# Reshaping a minibinder against a DUF3768 domain-containing protein

The starting design is a 69-residue minibinder that lies against a DUF3768 domain-containing protein from an unclassified Mesorhizobium. All structures and outcomes here are computed predictions, untested by experiment.

Target sequence: MEAKLTGHGAGQQGSTVSKKGKTMTNQKPDMLFGEVHDISRALDGTVIKTRSLNDDLRIHRLGGSIVITSGISALGPSTVRDIISAITAFDGFTSENDPYGEHDCAVMTVSEMKIIWKIDYYDLSRRYHSPGPSDRNVTSRVMTIMRAGEY

Starting design: MKIIEAIRIALEGPGNAEDYRRALAALISLRRPYISDPGPADGLQFVRMSPEEAKRELEKQYNLLKQIE

Structure prediction before any mutation:
């Protein structure tokens, strides 16, 4: 098997360091910060990382396990697929139902059924809460899909 | 039962981490979240949460329960 480096999408470096900043002119530095006045919106980089990992699992099925209850499984494969697709497409997070912005759970209606999905952050033994939910190297992330009546 | 009322009372109280963790343990005992993952069968998930983590989890549970009640 060839070891191929895929540079696609690699683009990533998010911050694009790039802004090439500027330093050079020393007028008064660097206050880092410019955008500080909007700081309340960027308060918790840990939450943003946790949200990103949760979205990777919910939307792309990456970085964790997805499990369904017997009540969901009993609906049959076509309905299960529809439920998973609806969860992938869900965008109804609000400050009221998701006050920490983690994108980790929701109640939804799919085909007239009320369901719940919820991501839990365990440590790697799956026994305790993760010591760092924003760090995938120490977290076992599990999304459970269930009918509301099972909850 | 009024599990949602018990949760609300714990959240409106003095902010005691022990009360948050007790409410979570009671929730697990009464609701039995459908965890098909073989790891967390006994509520140990909540025992080592910090006070802030426990409060946050309790608020998430409250928000879920409000939506299905």
């Amino acid at each position: 098997m060839e070891a191929k480096l895929t540079g696609h999408g690699a683009g990533q470096q998010g911050s694009t360091v790039s802004k090439k900043g500027k330093t050079m002119t020393n007028q008064k530095p660097d206050m880092l910060f410019g955008e500080v006045h909007d700081i309340s919106r960027a308060l918790d980089g840990t939450v943003i990382k946790t949200r990103s990992l949760n979205d990777d699992l919910r939307i792309h099925r990456l970085g964790g396990s997805i499990v369904i209850t017997s009540g969901i499984s009993a609906l049959g494969p076509s309905t299960v697929r529809d439920i998973i697709s609806a969860i992938t497409a869900f965008d109804g997070f609000t400050s009221e139902n998701d006050p920490y912005g983690e994108h980790d759970c929701a109640v939804m209606t799919v085909s007239e059924m009320k369901i719940i999905w919820k991501i839990d952050y365990y440590d790697l033994s799956r026994r305790y809460h993760s010591p760092g939910p924003s760090d995938r190297n120490v977290t076992s992330r599990v999304m459970t899909i269930m009918r509301a009546g099972e909850y | 039962m009024k599990i949602i009322e018990a949760i609300r009372i714990a959240l409106e109280g003095p902010g005691n981490a022990e009360d948050y963790r007790r409410a979570l343990a009671a929730l697990i005992s009464l609701r039995r979240p459908y965890i098909s993952d073989p790891g967390p069968a006994d509520g140990l998930q909540f025992v080592r949460m910090s006070p802030e983590e426990a409060k946050r989890e309790l608020e998430k549970q409250y928000n879920l329960l409000k939506q299905i009640e």

The binder's fourth helix rests Leu64 and Ile68 on a largely nonpolar target patch that includes Ala106, Val107, Ile116 and Tyr151. Along the same helix, Arg56, Glu57 and Lys60 form salt bridges. In the third helix, Gln45 makes backbone hydrogen bonds with target Arg127 and His129, while the preceding loop lays Tyr34 against target Met146 and its neighbours.

Each variant is made from, and compared with, the working design, meaning the best one so far.

## L44P/R48K/L64Y/K66E

The L44P/R48K/L64Y/K66E variant is a far poorer predicted binder than the start, and it cannot be placed reliably on the target. Binder Leu64 normally fits among target Cys105, Ala106, Ile116, Lys118 and Tyr151, where tyrosine may be too bulky. Proline could also distort the third helix, so no single change can be blamed.

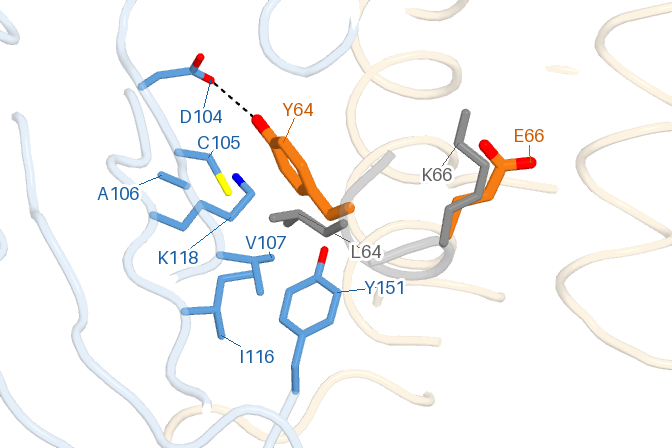
L64Y and K66E with target Ala106, Ile116 and Tyr151, showing old side chains in gray, new ones in orange and target residues in blue. Dashes in these pictures mark polar contacts in a single prediction; some don't hold up in repeat predictions, and the text doesn't count them.

## Y34F/D37S/K60Q

With Y34F/D37S/K60Q, predicted binding is about the same. Binder Phe34 keeps only target Met146 among the tyrosine's partners, and Gln60 replaces salt bridges to target Glu102 and Asp104 with a hydrogen bond to Asp104. A new hydrogen bond from Ser37 to target Tyr122 may offset these losses. The starting design stays.

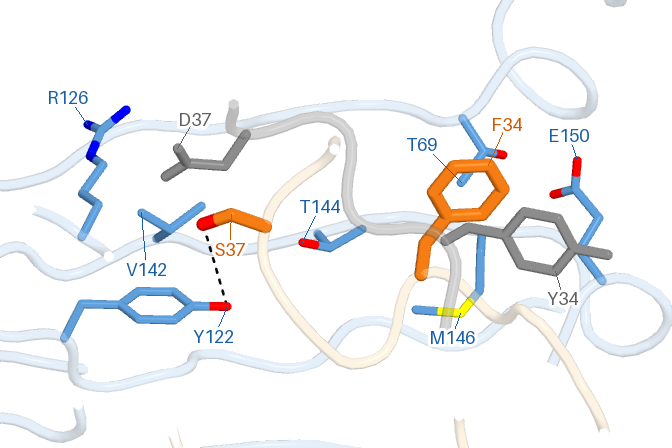
Y34F and D37S with target Thr69, Tyr122, Met146 and Glu150.

## D42Q

D42Q alone gives a comparable predicted binder and is not kept. Neither side chain holds a lasting contact with the target, which may be why removing the charge matters little.

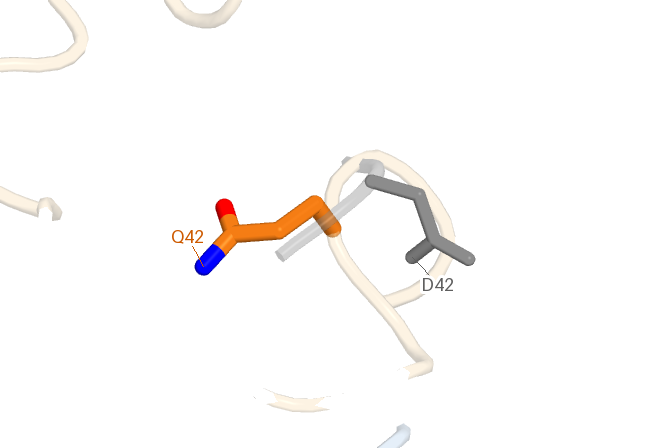
D42Q, with no target residue near enough to draw.

## P40T

P40T also leaves predicted binding essentially unchanged. The binder's proline rests against target Tyr122, whereas threonine hydrogen-bonds to it, apparently an even trade. Proline stays.

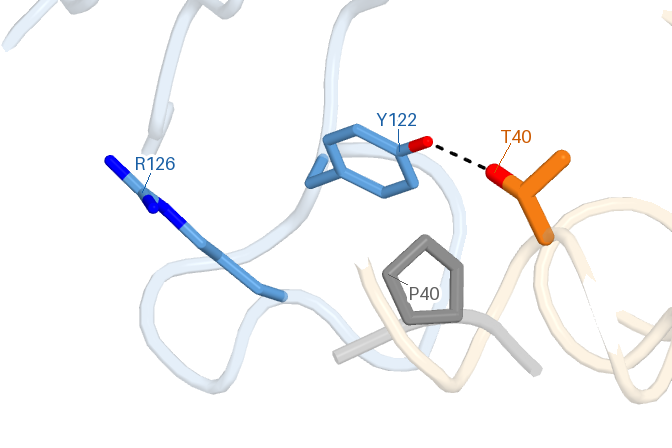
P40T with target Tyr122 and Arg126.

## D42Q/Q45R/R56Q/Q61S

The D42Q/Q45R/R56Q/Q61S variant is a better predicted binder and becomes the working design. Binder Arg45 preserves the backbone bonds and turns a hydrogen bond with target Asp120 into a salt bridge, though it approaches the positive Lys118. Gln56 stays on target Tyr100 but gives up the bridge to Glu102. Ser61 retains the hydrogen bond to target Tyr151, and Gln42 grazes target Tyr122. The new salt bridge is a tempting explanation, but this variant does not isolate it.

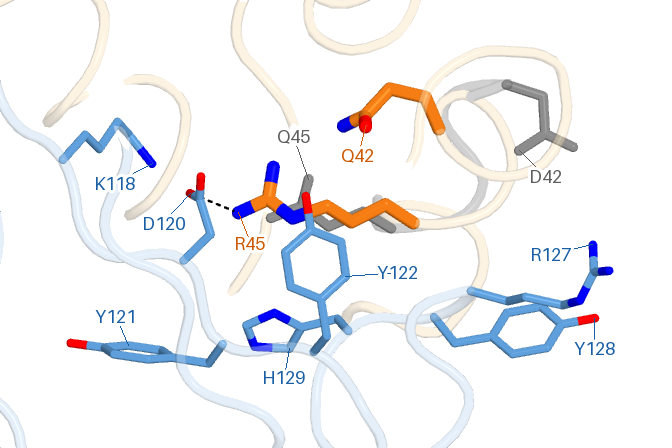
Q45R and D42Q with target Lys118, Asp120, Tyr122 and His129.

## R31F/E53D/E57G/L65Q

Combining R31F/E53D/E57G/L65Q produces a much poorer predicted binder, which is set aside. Binder Phe31 lets go of target Tyr151, and Gly57 loses the salt bridge to target Lys118. Glycine may also loosen the helix. Although Asp53 and Gln65 touch target His129 and Tyr151 respectively, the binder shifts, separating its Leu64 from target Ala106 and its Ile68 from target Val107.

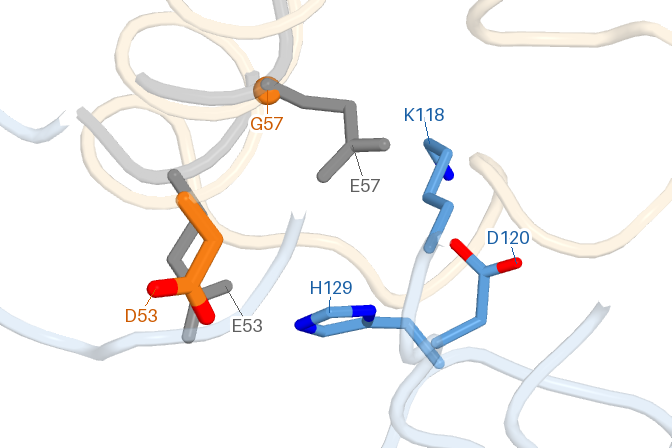
E53D and E57G with target Lys118, Asp120 and His129.

## D37P/R45Q/I68L

The D37P/R45Q/I68L variant is neither a better nor a poorer predicted binder, and it is not adopted. Binder Gln45 returns to hydrogen bonding with target Asp120, and Pro37 brushes target Tyr122. In a shifted pose, Leu68 holds target Val107, Ile116 and Ala148 but leaves Lys114 and Tyr151. The salt bridge from binder Arg45 thus seems dispensable, at least alongside these changes.

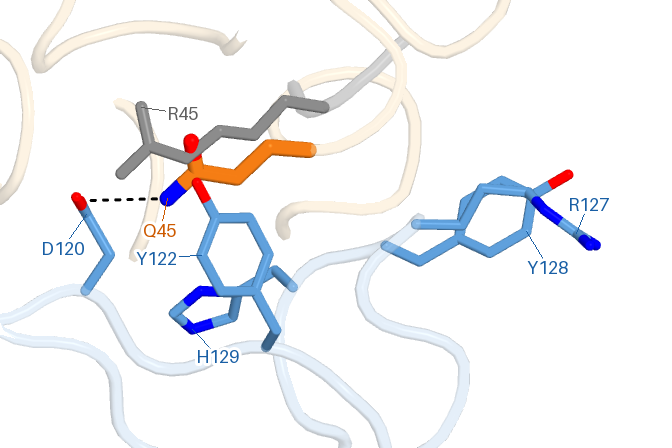
R45Q with target Asp120, Tyr122 and His129, the old binder laid onto the new pose.

## Y34K/L64I/L65I

Y34K/L64I/L65I makes a far poorer predicted binder, with no dependable placement, and is dropped. Lysine removes the aromatic ring that lay against target Met146 and Tyr151. Isoleucine branches closer to the backbone than leucine and may fit less well around target Tyr151. Either effect could contribute.

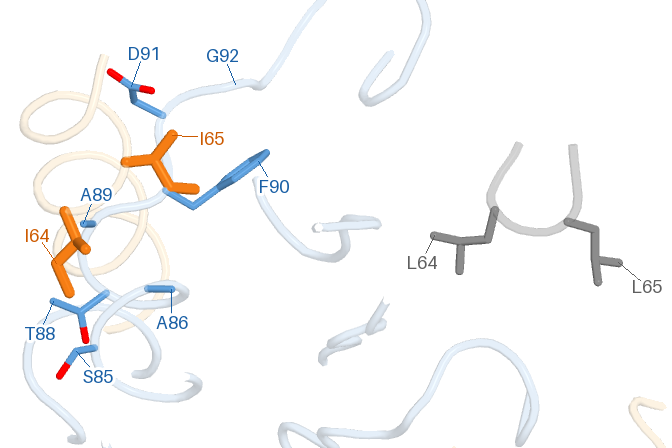
L64I and L65I, the variant laid onto the earlier design's pose, with target Ser85, Thr88 and Phe90.

## E59V

E59V yields a better predicted binder and is carried forward. Binder Val59 gives up glutamate's hydrogen bond to target Tyr100 but still lies against it, and a nonpolar side chain plausibly suits that ring.

The gain may also come from an accompanying shift. Binder Pro33 now meets target Lys118 and Tyr151, and Tyr34 reaches target Asp120, while Glu57 loses its bridge to target Lys118.

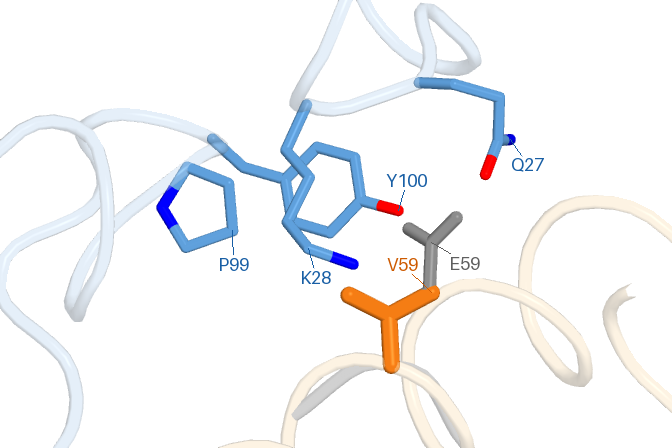
E59V with target Pro99 and Tyr100, the old binder laid onto the new pose.

## R32P

The R32P variant is a poorer predicted binder, so arginine stays. Both residues only skim target Glu150, but the pose moves. Binder Pro33 loses its backbone hydrogen bond to target Lys118, Tyr34 leaves target Asp120, and Ile35 leaves target Met146. Two consecutive prolines may restrict the loop too much.

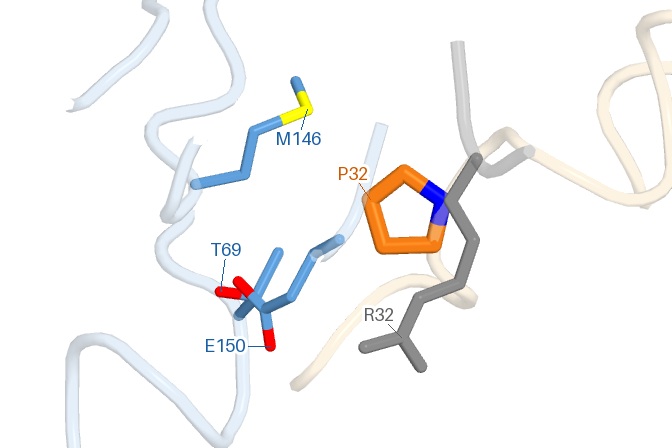
R32P with target Thr69, Met146 and Glu150, the old binder laid onto the new pose.

## R48K

Predicted binding holds level with R48K, which is not kept. Lysine lies against target Tyr128 as arginine does, suggesting that either long, positive side chain serves.

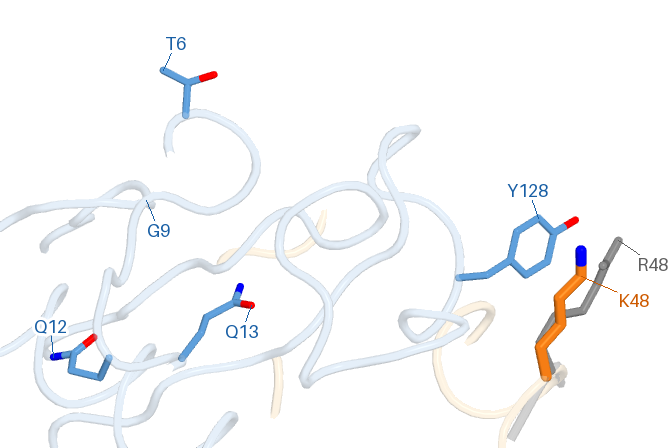
R48K with target Gln12, Gln13 and Tyr128.

## E57K

A poorer predicted binder results from E57K. Binder Glu57 sits near the like-charged target Asp120, and lysine turns that encounter into a salt bridge. Yet the pose shifts, and binder Tyr34, Ile35 and Leu44 lose contact with target Asp120, Met146 and Arg127 respectively. Those losses, or the nearby positive charge of target Lys118, may outweigh the new pair. Glutamate is retained.

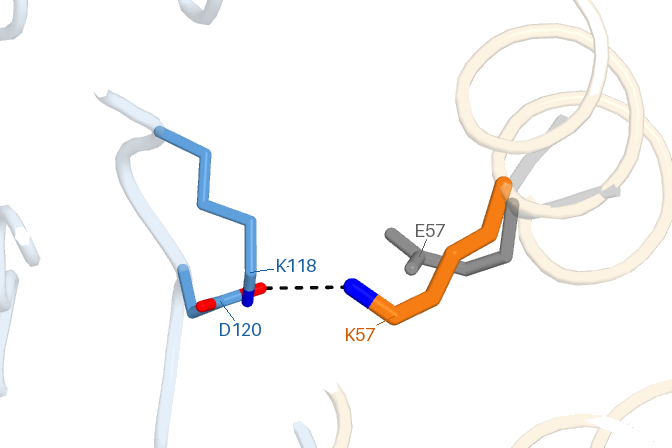
E57K with target Lys118 and Asp120.

## S50A

S50A gives a poorer predicted binder and is discarded. Neither residue steadily touches the target. Elsewhere, binder Pro33 loses its bond to target Lys118 while binder Glu57 regains its bridge there, among other exchanges. The contacts offer no clear explanation.

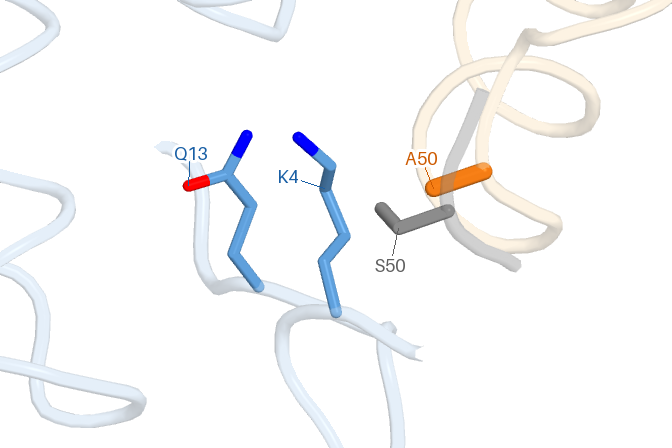
S50A with target Lys4 and Gln13.

## P33A/S36E/L44A/V47K

With P33A/S36E/L44A/V47K, the design is a poorer predicted binder, and the set is not kept. As the pose moves, binder Ala33 pairs its backbone with target Glu150, and Glu36 hydrogen-bonds to target Ser70 in place of Thr144. Ala44 no longer reaches target Arg127, and Lys47 gives up valine's contact with target Tyr128. Thinner nonpolar packing from the third helix is one possible cause.

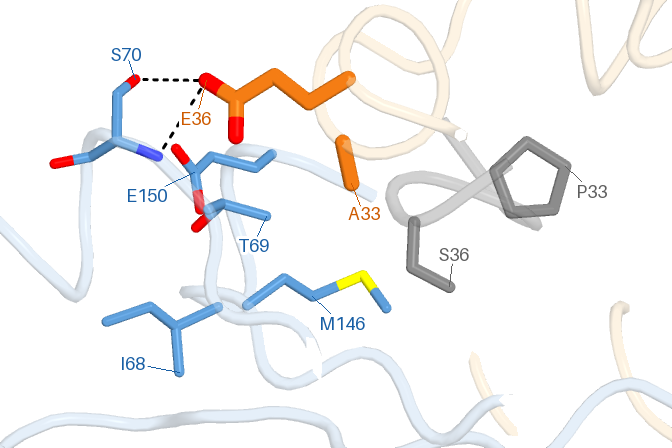
P33A and S36E with target Ser70, Met146 and Glu150, the old binder laid onto the new pose.

## P33A/D37G/N63I

The P33A/D37G/N63I variant is a better predicted binder and takes over as the working design. Binder Ile63 trades a hydrogen bond to the backbone of target Glu96 for packing against Asn97 and Pro99, whose ring suits a nonpolar partner.

The pose shifts too. Binder Ala33 leaves target Lys118 and Tyr151 for Met146 and Glu150, and both it and binder Arg32 form backbone hydrogen bonds with that glutamate. Gly37 releases target Tyr122, perhaps freeing the loop to settle. P33A also appears in the preceding, poorer variant, so its value cannot be judged apart from its companions.

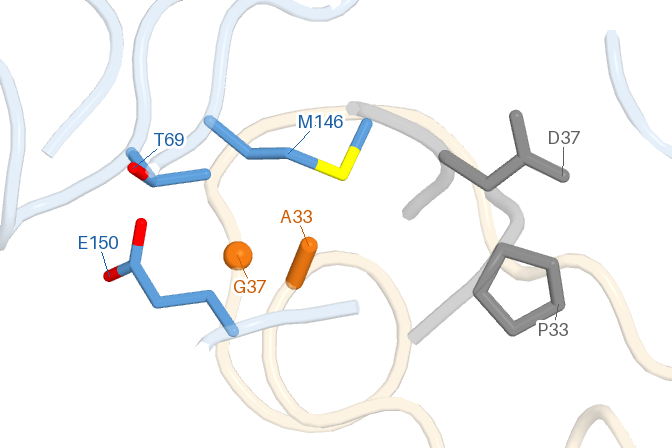
P33A and D37G with target Thr69, Met146 and Glu150, the old binder laid onto the new pose.

## A41N

A41N makes a better predicted binder and is kept. Alanine only grazes target Tyr122, and asparagine adds just a faint touch on Arg127, so direct contacts explain little. The effect may pass through the loop: binder Arg32 takes over from Arg31 on target Tyr151 and hydrogen-bonds to its backbone, while Ala33 trades target Met146 for Thr69.

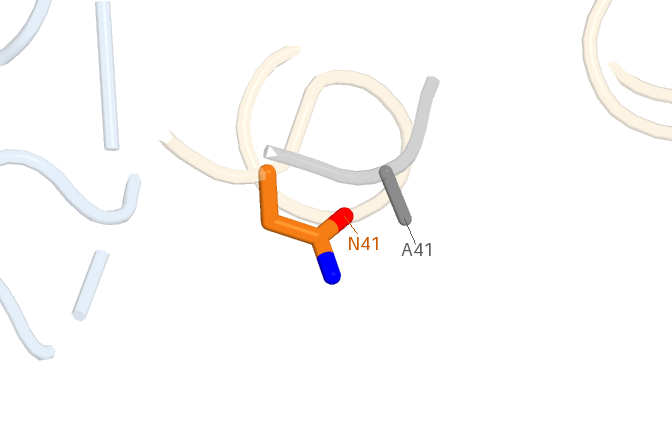
A41N, with no target residue near enough to draw.

## N41G/R48V/Q56A/L64M

Together, N41G/R48V/Q56A/L64M give a much poorer predicted binder, leaving the working design in place. Binder Val48 and Ala56 still meet target Tyr128 and Tyr100 respectively, but Met64 loses target Ala106 and Ile116 while gaining Val107. Gly41 removes the asparagine just adopted, and binder Tyr34 loses its hold on target Lys118. The cost could lie in the helix, the loop or both.

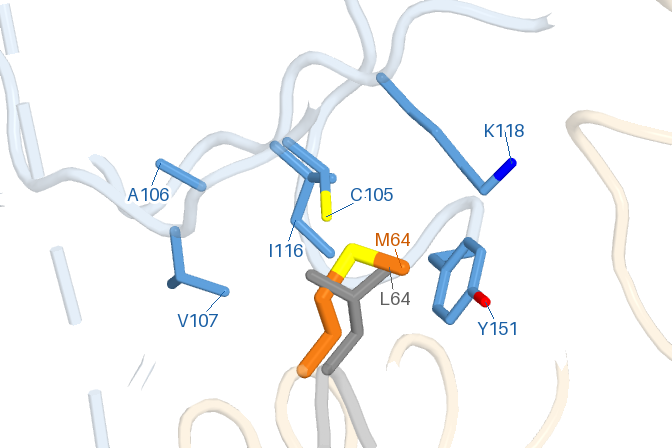
L64M with target Ala106, Val107, Ile116 and Tyr151.

## E53K

The single change E53K produces a far poorer predicted binder and is rejected. Binder Glu53 rests against target His129, which lysine scarcely reaches. Farther away, binder Arg32 releases target Tyr151 and Ala33 leaves target Thr69. Reversing the charge may unsettle how the binder sits, although the local contact alone hardly explains so large a drop.

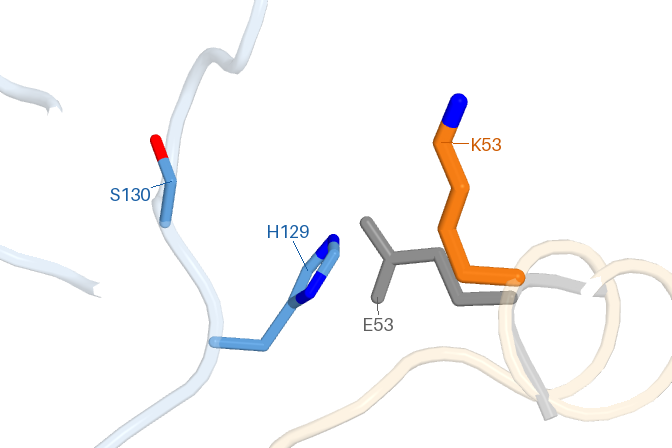
E53K with target His129 and Ser130.

## The resulting design

The best design overall carries P33A/D37G/A41N/D42Q/Q45R/R56Q/E59V/Q61S/N63I. It is a far better predicted binder than the start, and its interface is modelled with confidence.

Final design: MKIIEAIRIALEGPGNAEDYRRALAALISLRRAYISGPGPNQGLRFVRMSPEEAKQELVKSYILLKQIE

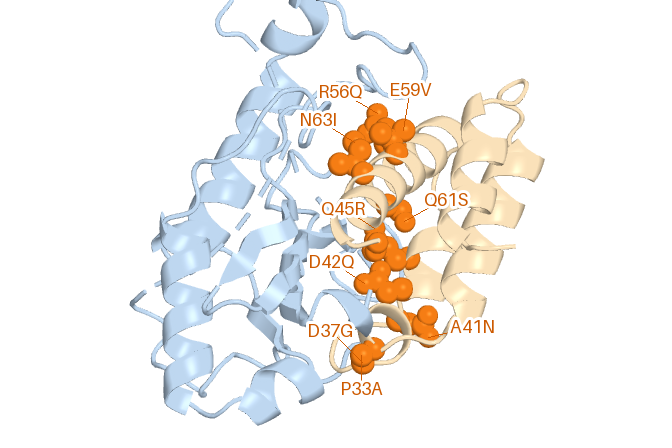
The whole final complex, with the target in pale blue, the binder in pale orange and side chains that differ from the start as orange spheres.

## What this target wants from a binder

The predictions favor a nonpolar face on the binder's fourth helix: Val59 on target Tyr100, Ile63 on target Pro99, and Leu64 and Ile68 around target Ile116. Leucine appears tolerated at position 68. Every variant replacing Leu64 is a far poorer predicted binder, though each carries other changes too. Beside this face, the favored design keeps Glu53 against target His129, Glu57 near target Lys118, and Lys60 paired with target Glu102 and Asp104.

In the third helix, binder position 45 bonds to the backbone of target Arg127 and His129, with either arginine or glutamine reaching Asp120. Binder Leu44 and an arginine or lysine at 48 cover target Tyr128. In the binder's loop, the predictions favor Arg32, Ala33 and an aromatic residue at 34 gathered around target Met146, Glu150 and Tyr151. They also prefer binder Asn41 and Ser50 to alanine, despite little direct contact.

The clearest things to avoid are lysine at binder positions 53 and 57 and proline at 32. Each of these changes costs contacts elsewhere, so the predictions favor side chains that suit their own site while leaving the loop and both helices seated.